# Substitutions in a nanobody against an antitoxin SocA-like Panacea domain-containing protein

Target sequence: MLKAIDVANFFIYLLSDKEDEENDLTNMKLNKLTYYAQGQFLKTNGKPLFSEGIEAWIHGPVVPSVYCEFKENKNNPIKDFSGDFDISKYTDEEKEVMLDVALDKGRYSASTLRDMTHKPGGPWAQRYNGNLHVAIPNELIREYFCKHDVLEPLELDLSDCEVIGHRDNDGYLVLPKEYDY

Starting nanobody, numbered sequentially along the chain: QVQLQESGGGLVQAGGSLRLSCATSTHTLDTYDMAWFRQAPGKEREFVAVLLPKNGITDYANSVKNRFTISRDNAKNTVYLQMNSLKPEDTAVYYCAANTKPVLYFYLQEGPNWGQGTQVTVSS

Structure prediction before any mutation:
Amino acid sequence: MLKAIDVANFFIYLLSDKEDEENDLTNMKLNKLTYYAQGQFLKTNGKPLFSEGIEAWIHGPVVPSVYCEFKENKNNPIKDFSGDFDISKYTDEEKEVMLDVALDKGRYSASTLRDMTHKPGGPWAQRYNGNLHVAIPNELIREYFCKHDVLEPLELDLSDCEVIGHRDNDGYLVLPKEYDY
Amino acid sequence: QVQLQESGGGLVQAGGSLRLSCATSTHTLDTYDMAWFRQAPGKEREFVAVLLPKNGITDYANSVKNRFTISRDNAKNTVYLQMNSLKPEDTAVYYCAANTKPVLYFYLQEGPNWGQGTQVTVSS
């Protein structure tokens, strides 16, 4: 079982832009992606991806250890891992879920991701209690991800169909024209 | 502008080995992440391996894990793909790719600089 910082580091690996102008990977965005990774893994694998709990804060679900690690960045893009990054630490199942989350949710701004987590009836909305930072139980997260299509099914199985694309506003895969149909 | 030149392809018997080279422009390895892709006849181009030269991080497609090794030589501005225990299924044109965008964009194949490719043929 990973630590939440391991999940955050994998998103830094996938999403950090070496050129600052287009890097939008902030502490807030990183926390939301970490939340989505936990929910998706609970759905697909029936167990937590990481050991730490998730809390309901004013701007959505937060993993406190991840927030605290990167709070000195304030709202600046995150470029560097926390500690050492060792890709052999991750199982294929763990990498697959985090890749799916990055492909689906990584294209949105931090504020858009926050707003998505605020949907009425969602795990955050059920637990949010002002300044109390209450826990959002993993079972509540799992139930919501199972009941709702929070992530689109991965249609970018590079090993099976070798298709590269993006998801539209409804989550459907759109193939790039450069693949010469 | 990044320039990529693959070499080292050829015909080899199953179980054999080849080393591919990707000669890069001066200083490319200072800023670019590097990857190998391959395209078999009638198939889409697929990810093989990635190298982040600054941190030394590497990753591999499951189909080549433990058989292929990506590496680099900064003095020669060259990236290598060592391919061991080759199978007929490894037959493809192999492409070197370079990108400054996030690693996710290799998986999307959006925006990398591509080499011209080198043919690898594995006979049974």
């Amino acid at each position: 079982m990973l630590k939440a910082i391991d999940v955050a580091n994998f998103f830094i690996y996938l999403l950090s832009d070496k050129e600052d102008e287009e890097n939008d990977l902030t502490n807030m965005k990183l926390n939301k992606l970490t939340y989505y990774a936990q929910g998706q893994f609970l759905k697909t694998n029936g167990k937590p991806l990481f050991s730490e709990g998730i809390e309901a804060w004013i701007h959505g679900p937060v993993v406190p250890s991840v927030y605290c690690e990167f709070k000195e960045n304030k709202n600046n893009p995150i470029k560097d891992f926390s500690g050492d990054f060792d890709i052999s630490k991750y199982t294929d199942e763990e990498k697959e879920v985090m890749l799916d989350v990055a492909l689906d949710k990584g294209r949105y701004s931090a504020s858009t991701l926050r707003d998505m987590t605020h949907k009425p009836g969602g795990p955050w909305a059920q637990r949010y209690n002002g300044n109390l930072h209450v826990a959002i139980p993993n079972e509540l997260i799992r139930e919501y991800f199972c009941k709702h299509d929070v992530l689109e099914p991965l249609e970018l199985d590079l090993s099976d169909c070798e298709v590269i694309g993006h998801r539209d506003n409804d989550g459907y895969l759109v193939l790039p024209k450069e693949y010469d149909y | 502008q990044v320039q990529l030149q693959e070499s080292g392809g050829g015909l080899v018997q199953a179980g054999g080995s080849l080393r591919l080279s990707c000669a890069t422009s001066t200083h490319t390895l200072d800023t670019y992440d590097m990857a190998w892709f391959r395209q078999a006849p009638g198939k889409e181009r697929e990810f093989v391996a990635v190298l982040l030269p600054k941190n030394g991080i590497t990753d591999y497609a499951n189909s080549v894990k433990n058989r292929f090794t990506i590496s680099r030589d900064n003095a020669k501005n060259t990236v290598y793909l060592q391919m061991n225990s080759l199978k007929p299924e490894d037959t493809a044109v192999y492409y070197c790719a370079a990108n400054t965008k996030p690693v996710l964009y290799f998986y999307l194949q959006e925006g990398p600089n591509w080499g011209q490719g080198t043919q690898v043929t594995v006979s049974s």

All structures and binding effects here are model predictions, and experiments might show otherwise.

## Histidine in place of Asn55, leucine of Val103, tyrosine of Leu104 and Leu108

The binder's CDR2 Asn55 grazes target Phe81. In CDR3, Val103 and Leu104 hydrogen-bond backbone to backbone with target Leu14, and Leu108 touches target Leu103. Predicted affinity falls sharply relative to the starting design. No reliable binding arrangement emerges, so no single substitution can be blamed.

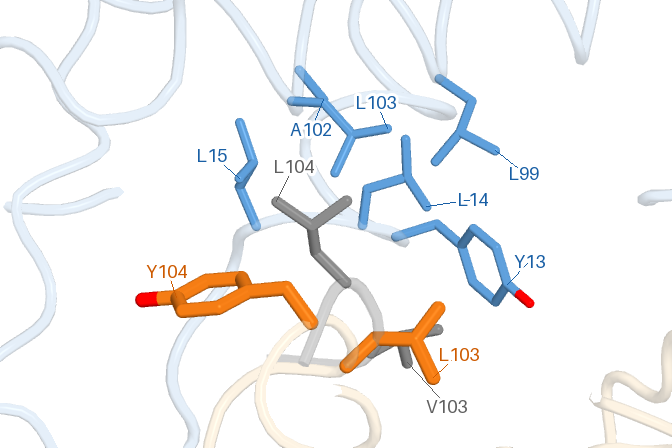
Binder Tyr104 and Leu103, overlaid on the earlier pose near target Leu14 and Leu15, with old side chains gray, new ones orange and target residues blue. In every panel, a dashed line is a polar contact in that particular model; a bond that most other predictions lack is treated as absent in the text.

## Arginine in place of Leu108, valine of Pro112

In CDR3, Leu108 rests against target Leu103, while Pro112 has no lasting contact. The predicted binding outlook is likely positive, and both substitutions carry forward. The binder repositions: Arg108 skims target Ala102, Leu103, Gly106 and Arg107, Val112 stays clear, and framework Asn62 meets target Asp92. The new placement may matter more than either side chain's contacts.

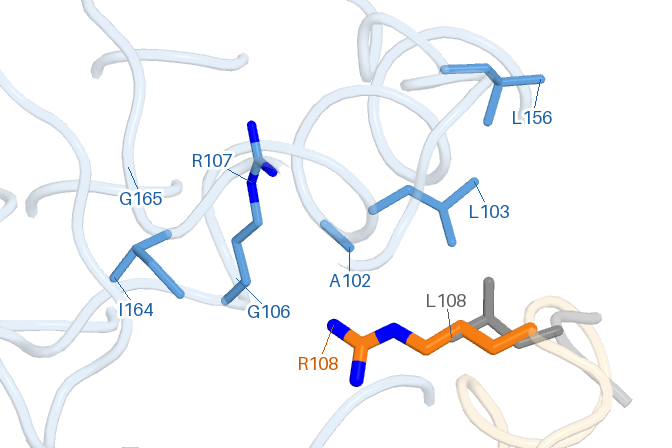
Arginine replacing Leu108, with target Ala102, Leu103, Gly106 and Arg107.

## Tyrosine in place of Asn55, glutamine of Tyr107

The binder's Asn55 brushes target Phe81, and its CDR3 Tyr107 lies against target Leu14 and Leu99. This candidate is predicted to be far less able to bind. Neither new residue holds a contact, and the displaced binder loses its framework contact with target Asp92 and Asp59's contacts with target Ile87 and Lys95. Glutamine may cover the leucines poorly, though its effect is not isolated.

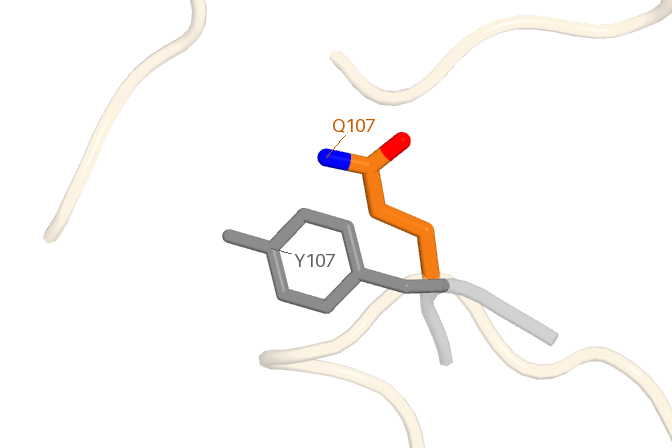
Glutamine replacing Tyr107, with the old binder overlaid on the new pose and no target residue near enough to draw.

## Phenylalanine in place of Leu104

Besides its backbone bond, the binder's Leu104 nestles against target Leu15, Ala102 and Leu103. Predicted affinity falls relative to the best design so far. Phe104 keeps all these and also presses against target Leu14, so the contacts do not explain the decline. A rigid ring may fit this hydrophobic patch less comfortably than leucine.

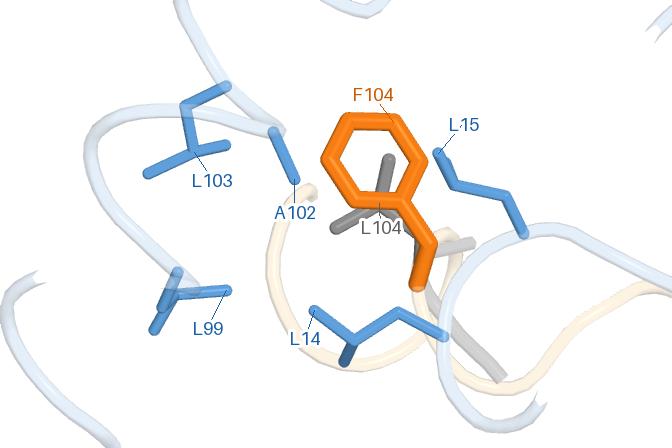
Phenylalanine replacing Leu104, among target Leu14, Leu15, Ala102 and Leu103.

## Phenylalanine in place of Ile57, isoleucine of Val103, tryptophan of Leu104, arginine of Tyr107

CDR2 Ile57 sits against target Tyr13, Phe81 and Phe85, while the three CDR3 residues gather around target Leu14. The modelled binding outlook is strongly negative. No dependable placement is found. Extra bulk and a charge beside hydrophobic residues are both plausible causes.

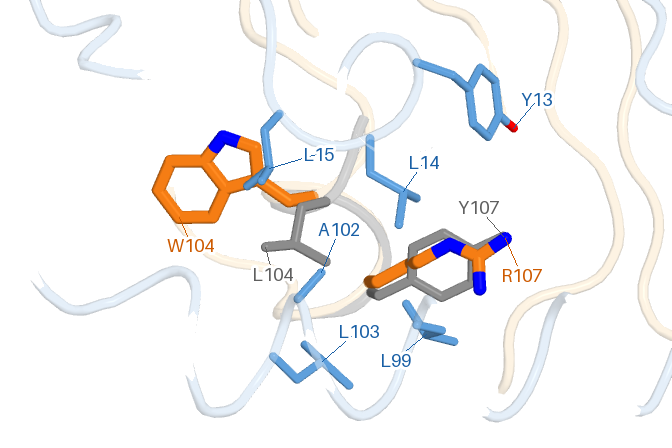
Trp104 and Arg107, overlaid on the earlier pose near target Leu14, Leu99 and Leu103.

## Serine in place of Pro102

CDR3 Pro102 lies along target Leu15, Ser16 and Asp17. The serine variant is predicted to bind better, and it becomes the best design so far. Ser102 still touches target Leu15 and hydrogen-bonds to the backbone of target Leu14, which proline's side chain cannot do. That bond may outweigh the lost contacts, including the one between binder Tyr107 and target Leu14.

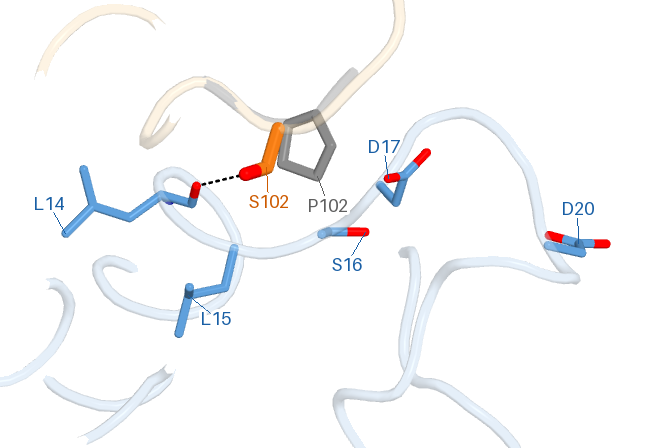
Serine replacing Pro102, beside target Leu14 through Asp17.

## Leucine in place of Tyr32 and Val103, asparagine of Asp33, alanine of Ile57

In CDR1, Tyr32 grazes target Lys18 and Asp33 forms a salt bridge with it. The binder's Ile57 meets the target's aromatic cluster, and its Val103 touches target Tyr13 and Leu14. Predicted affinity drops steeply.

The binder moves, and its Lys101 gains a backbone bond to target Lys18. Leu32 and Asn33 stay near that lysine, without the salt bridge. Ala57 reaches only target Phe85, and binder Leu103 keeps its backbone bond but no longer nestles against target Leu14. Thinner hydrophobic contact may contribute.

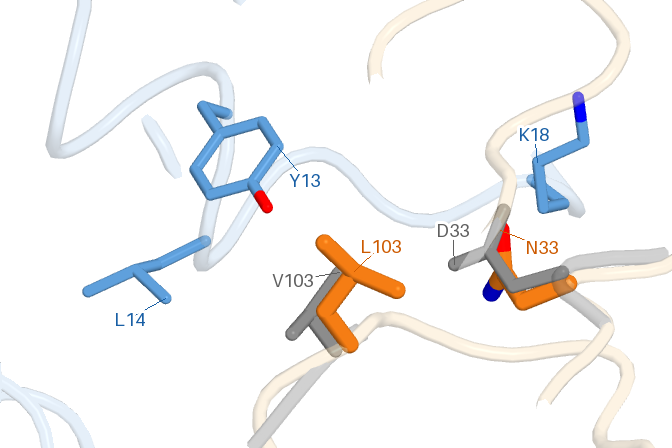
Binder Leu103 and Asn33 near target Tyr13, Leu14 and Lys18, with the old binder overlaid on the new pose.

## Serine in place of Thr100, aspartate of Ser102, methionine of Tyr107, leucine of Arg108

In CDR3, Thr100 skims target Asp17 through Glu19, Ser102 bonds to target Leu14, Tyr107 covers target Leu99, and Arg108 brushes the helix around target Leu103. The computed binding outlook is very unfavorable. The candidate has no trustworthy placement. Repulsion between Asp102 and target Asp17 is one possible cause.

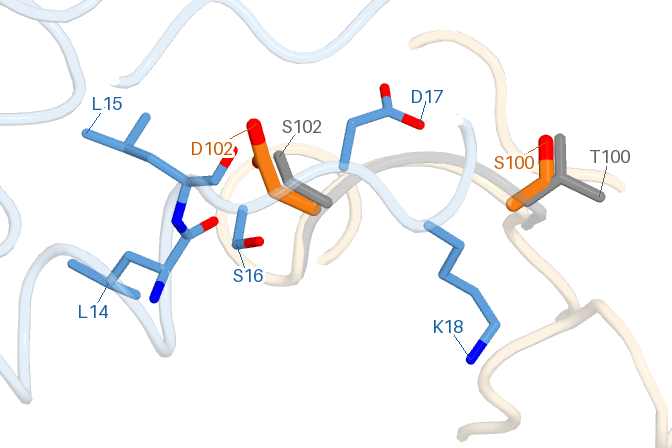
Asp102 and Ser100, overlaid on the earlier pose beside target Leu14 through Lys18.

## Tyrosine in place of Leu52 and Lys101, alanine of Val103, lysine of Arg108

CDR2 Leu52 and CDR3 Val103 both touch target Tyr13. The binder's Lys101 forms a salt bridge with target Glu22, and its Arg108 skims the target helix. This candidate is expected to bind far less well. No arrangement is reliable, though losing both a charge pair and valine's hydrophobic bulk could be costly.

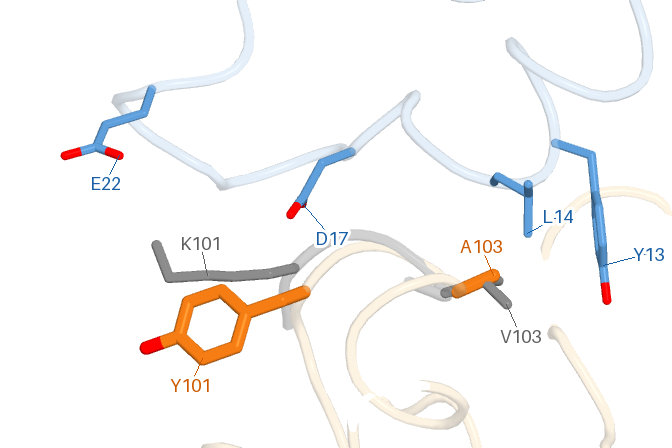
Ala103 and Tyr101, with target Tyr13, Leu14, Asp17 and Glu22.

## Methionine in place of Asp30, glutamate of Asp33

In CDR1, Asp30 has no stable contact and Asp33 pairs with target Lys18. Predicted affinity falls. Met30 stays free, and in the altered placement Glu33 leaves the lysine and approaches target Asp17. That repulsion may outweigh a new salt bridge between binder Lys54 and target Glu19.

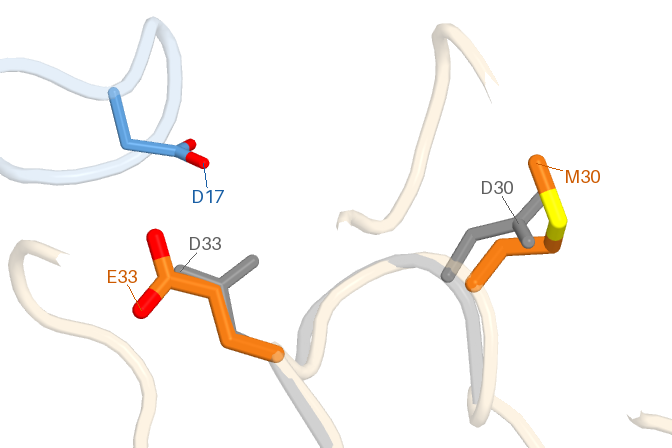
Glu33 and Met30, shown with target Asp17 and the old binder overlaid on the new pose.

## Serine in place of Leu29, asparagine of Asp33, proline of Ser102, tryptophan of Tyr105

CDR1 Leu29 and CDR3 Tyr105 lack lasting contacts. The binder's Asp33 pairs with target Lys18, and its Ser102 bonds to target Leu14. The predicted binding outlook is likely positive, and all four substitutions carry forward.

Neutral Asn33 hydrogen-bonds to target Asp17, Pro102 spans target Leu15 through Asp17 and Asp20, Trp105 grazes target Leu15, and Ser29 stays free. Binder Lys101 adds a salt bridge to target Asp20, and Leu104 settles against target Leu14. A better match to the acidic loop may explain the gain. Since serine beat proline earlier, proline's return may be tolerated rather than helpful.

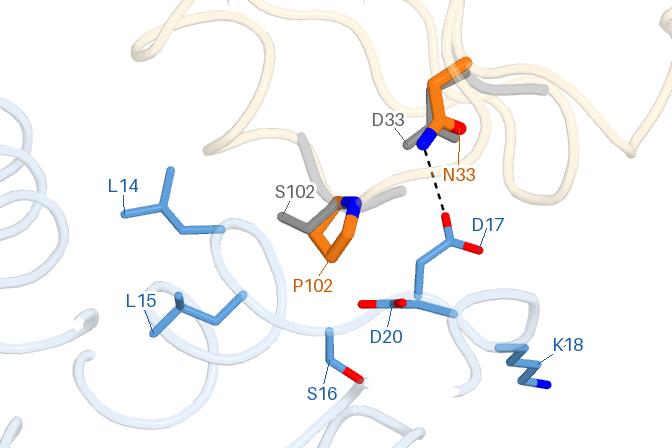
Pro102 and Asn33 beside target Leu15, Asp17, Lys18 and Asp20.

## Valine in place of Ile57, aspartate of Leu104

The binder's Ile57 contacts the aromatic cluster, and its Leu104 sits among target Leu14, Leu15, Ala102 and Leu103. This candidate is predicted to be much less able to bind. No credible placement emerges. Burying a carboxylate among leucines is a likely cost, though valine's share is unknown.

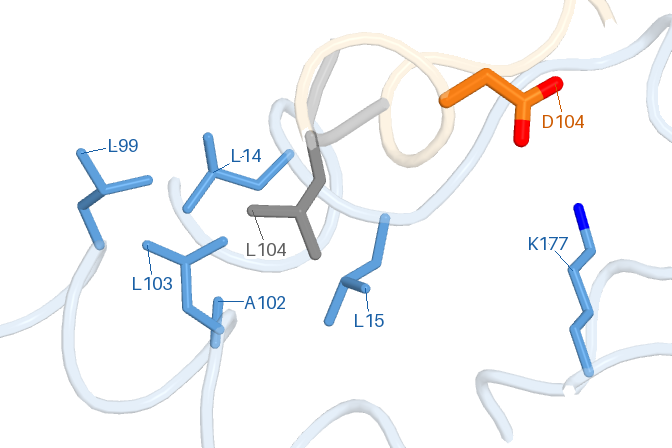
Asp104, overlaid on the earlier pose among target Leu14, Leu15, Ala102 and Leu103.

## Glycine in place of Thr100, arginine of Lys101 and Leu104, glutamate of Pro102

In CDR3, Thr100 has no firm contact, Lys101 pairs with target Asp20 and Glu22, Pro102 lines the acidic loop, and Leu104 occupies the leucine patch. Predicted affinity falls sharply.

Gly100 and Arg101 merely brush target Asp17, Glu102 lies against it, and Arg104 stays in the patch, adding a bond to target Ala102's backbone. Binder Trp105 and Tyr107 gain contacts as the nanobody moves, but those from Asn33 to target Asp17 and from the framework to target Asp92 disappear. Lost salt bridges and poorly placed charges probably dominate.

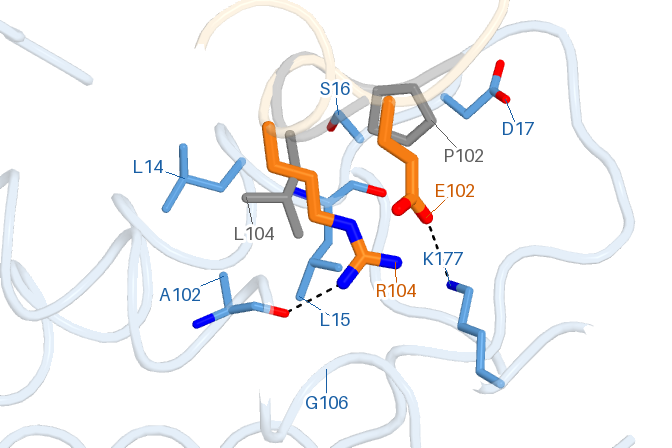
Arg104 and Glu102, with target Leu14, Leu15, Asp17 and Ala102.

## Alanine in place of Ile57, isoleucine of Leu104

The binder's Ile57 rests on the aromatic cluster and its Leu104 on the leucine patch. The modelled binding outlook is strongly negative. Ile104 keeps leucine's contacts, but Ala57 holds none, and Asn33 and Lys101 release the target's acidic loop. New contacts from binder Asp59 to target Tyr13 and Tyr107 to target Leu14 apparently cannot compensate. Alanine's short reach is a plausible but unisolated cause.

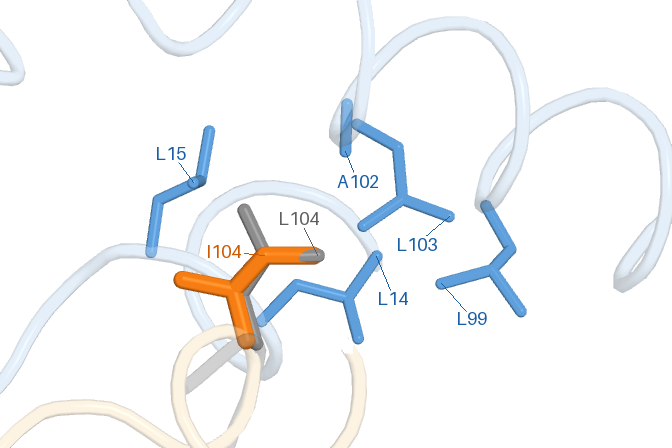
Isoleucine replacing Leu104, among target Leu14, Leu15, Ala102 and Leu103.

## Leucine in place of Tyr107, tyrosine of Arg108

The binder's Tyr107 covers target Leu99, and its Arg108 skims the neighboring helix surface. This candidate is expected to bind far less well. Leu107 keeps target Leu99 and both new residues reach target Leu103, but the binder shifts, losing Asn33's bond to target Asp17, Ile57's contact with target Tyr13 and Asn62's with target Asp92. Local gains seem to cost the wider fit.

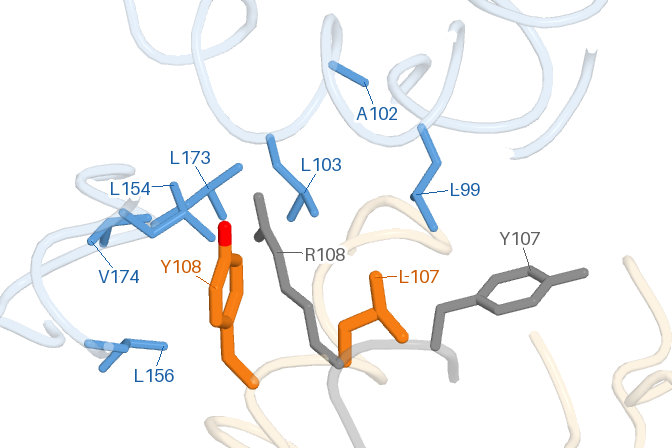
Tyr108 and Leu107 near target Leu99, Ala102 and Leu103.

## The best design and what the target favors

The best design overall carries Ser29, Asn33, Trp105, Arg108 and Val112, with Pro102 restored. It is predicted to bind far better than the start, through a confidently modelled interface.

Final sequence: QVQLQESGGGLVQAGGSLRLSCATSTHTSDTYNMAWFRQAPGKEREFVAVLLPKNGITDYANSVKNRFTISRDNAKNTVYLQMNSLKPEDTAVYYCAANTKPVLWFYRQEGVNWGQGTQVTVSS

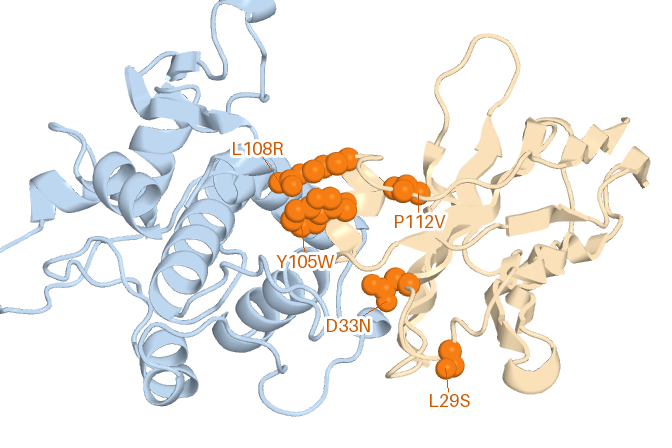
The final complex, with the target pale blue, the binder pale orange and side chains that differ from the start as orange spheres.

The predictions favor a hydrophobic center, with binder Val103 and Leu104 backbone-bonded to target Leu14, Tyr107 over target Leu99, Leu52 against target Tyr13, and Ile57 reaching target Tyr13, Phe81 and Phe85. At the target's acidic loop, they favor neutral Asn33 beside Asp17, positive Lys101 between Asp20 and Glu22, and proline or serine at binder position 102. At the other edge, binder Asp59 and Lys65 pair with target Lys95 and Asp92, respectively.

The predictions argue against rings or charges at binder position 104, shortening Ile57, replacing Tyr107, and bringing acidic side chains toward target Asp17. Only phenylalanine at 104 and serine at 102 are tested alone, so the other preferences remain inferences from combined substitutions.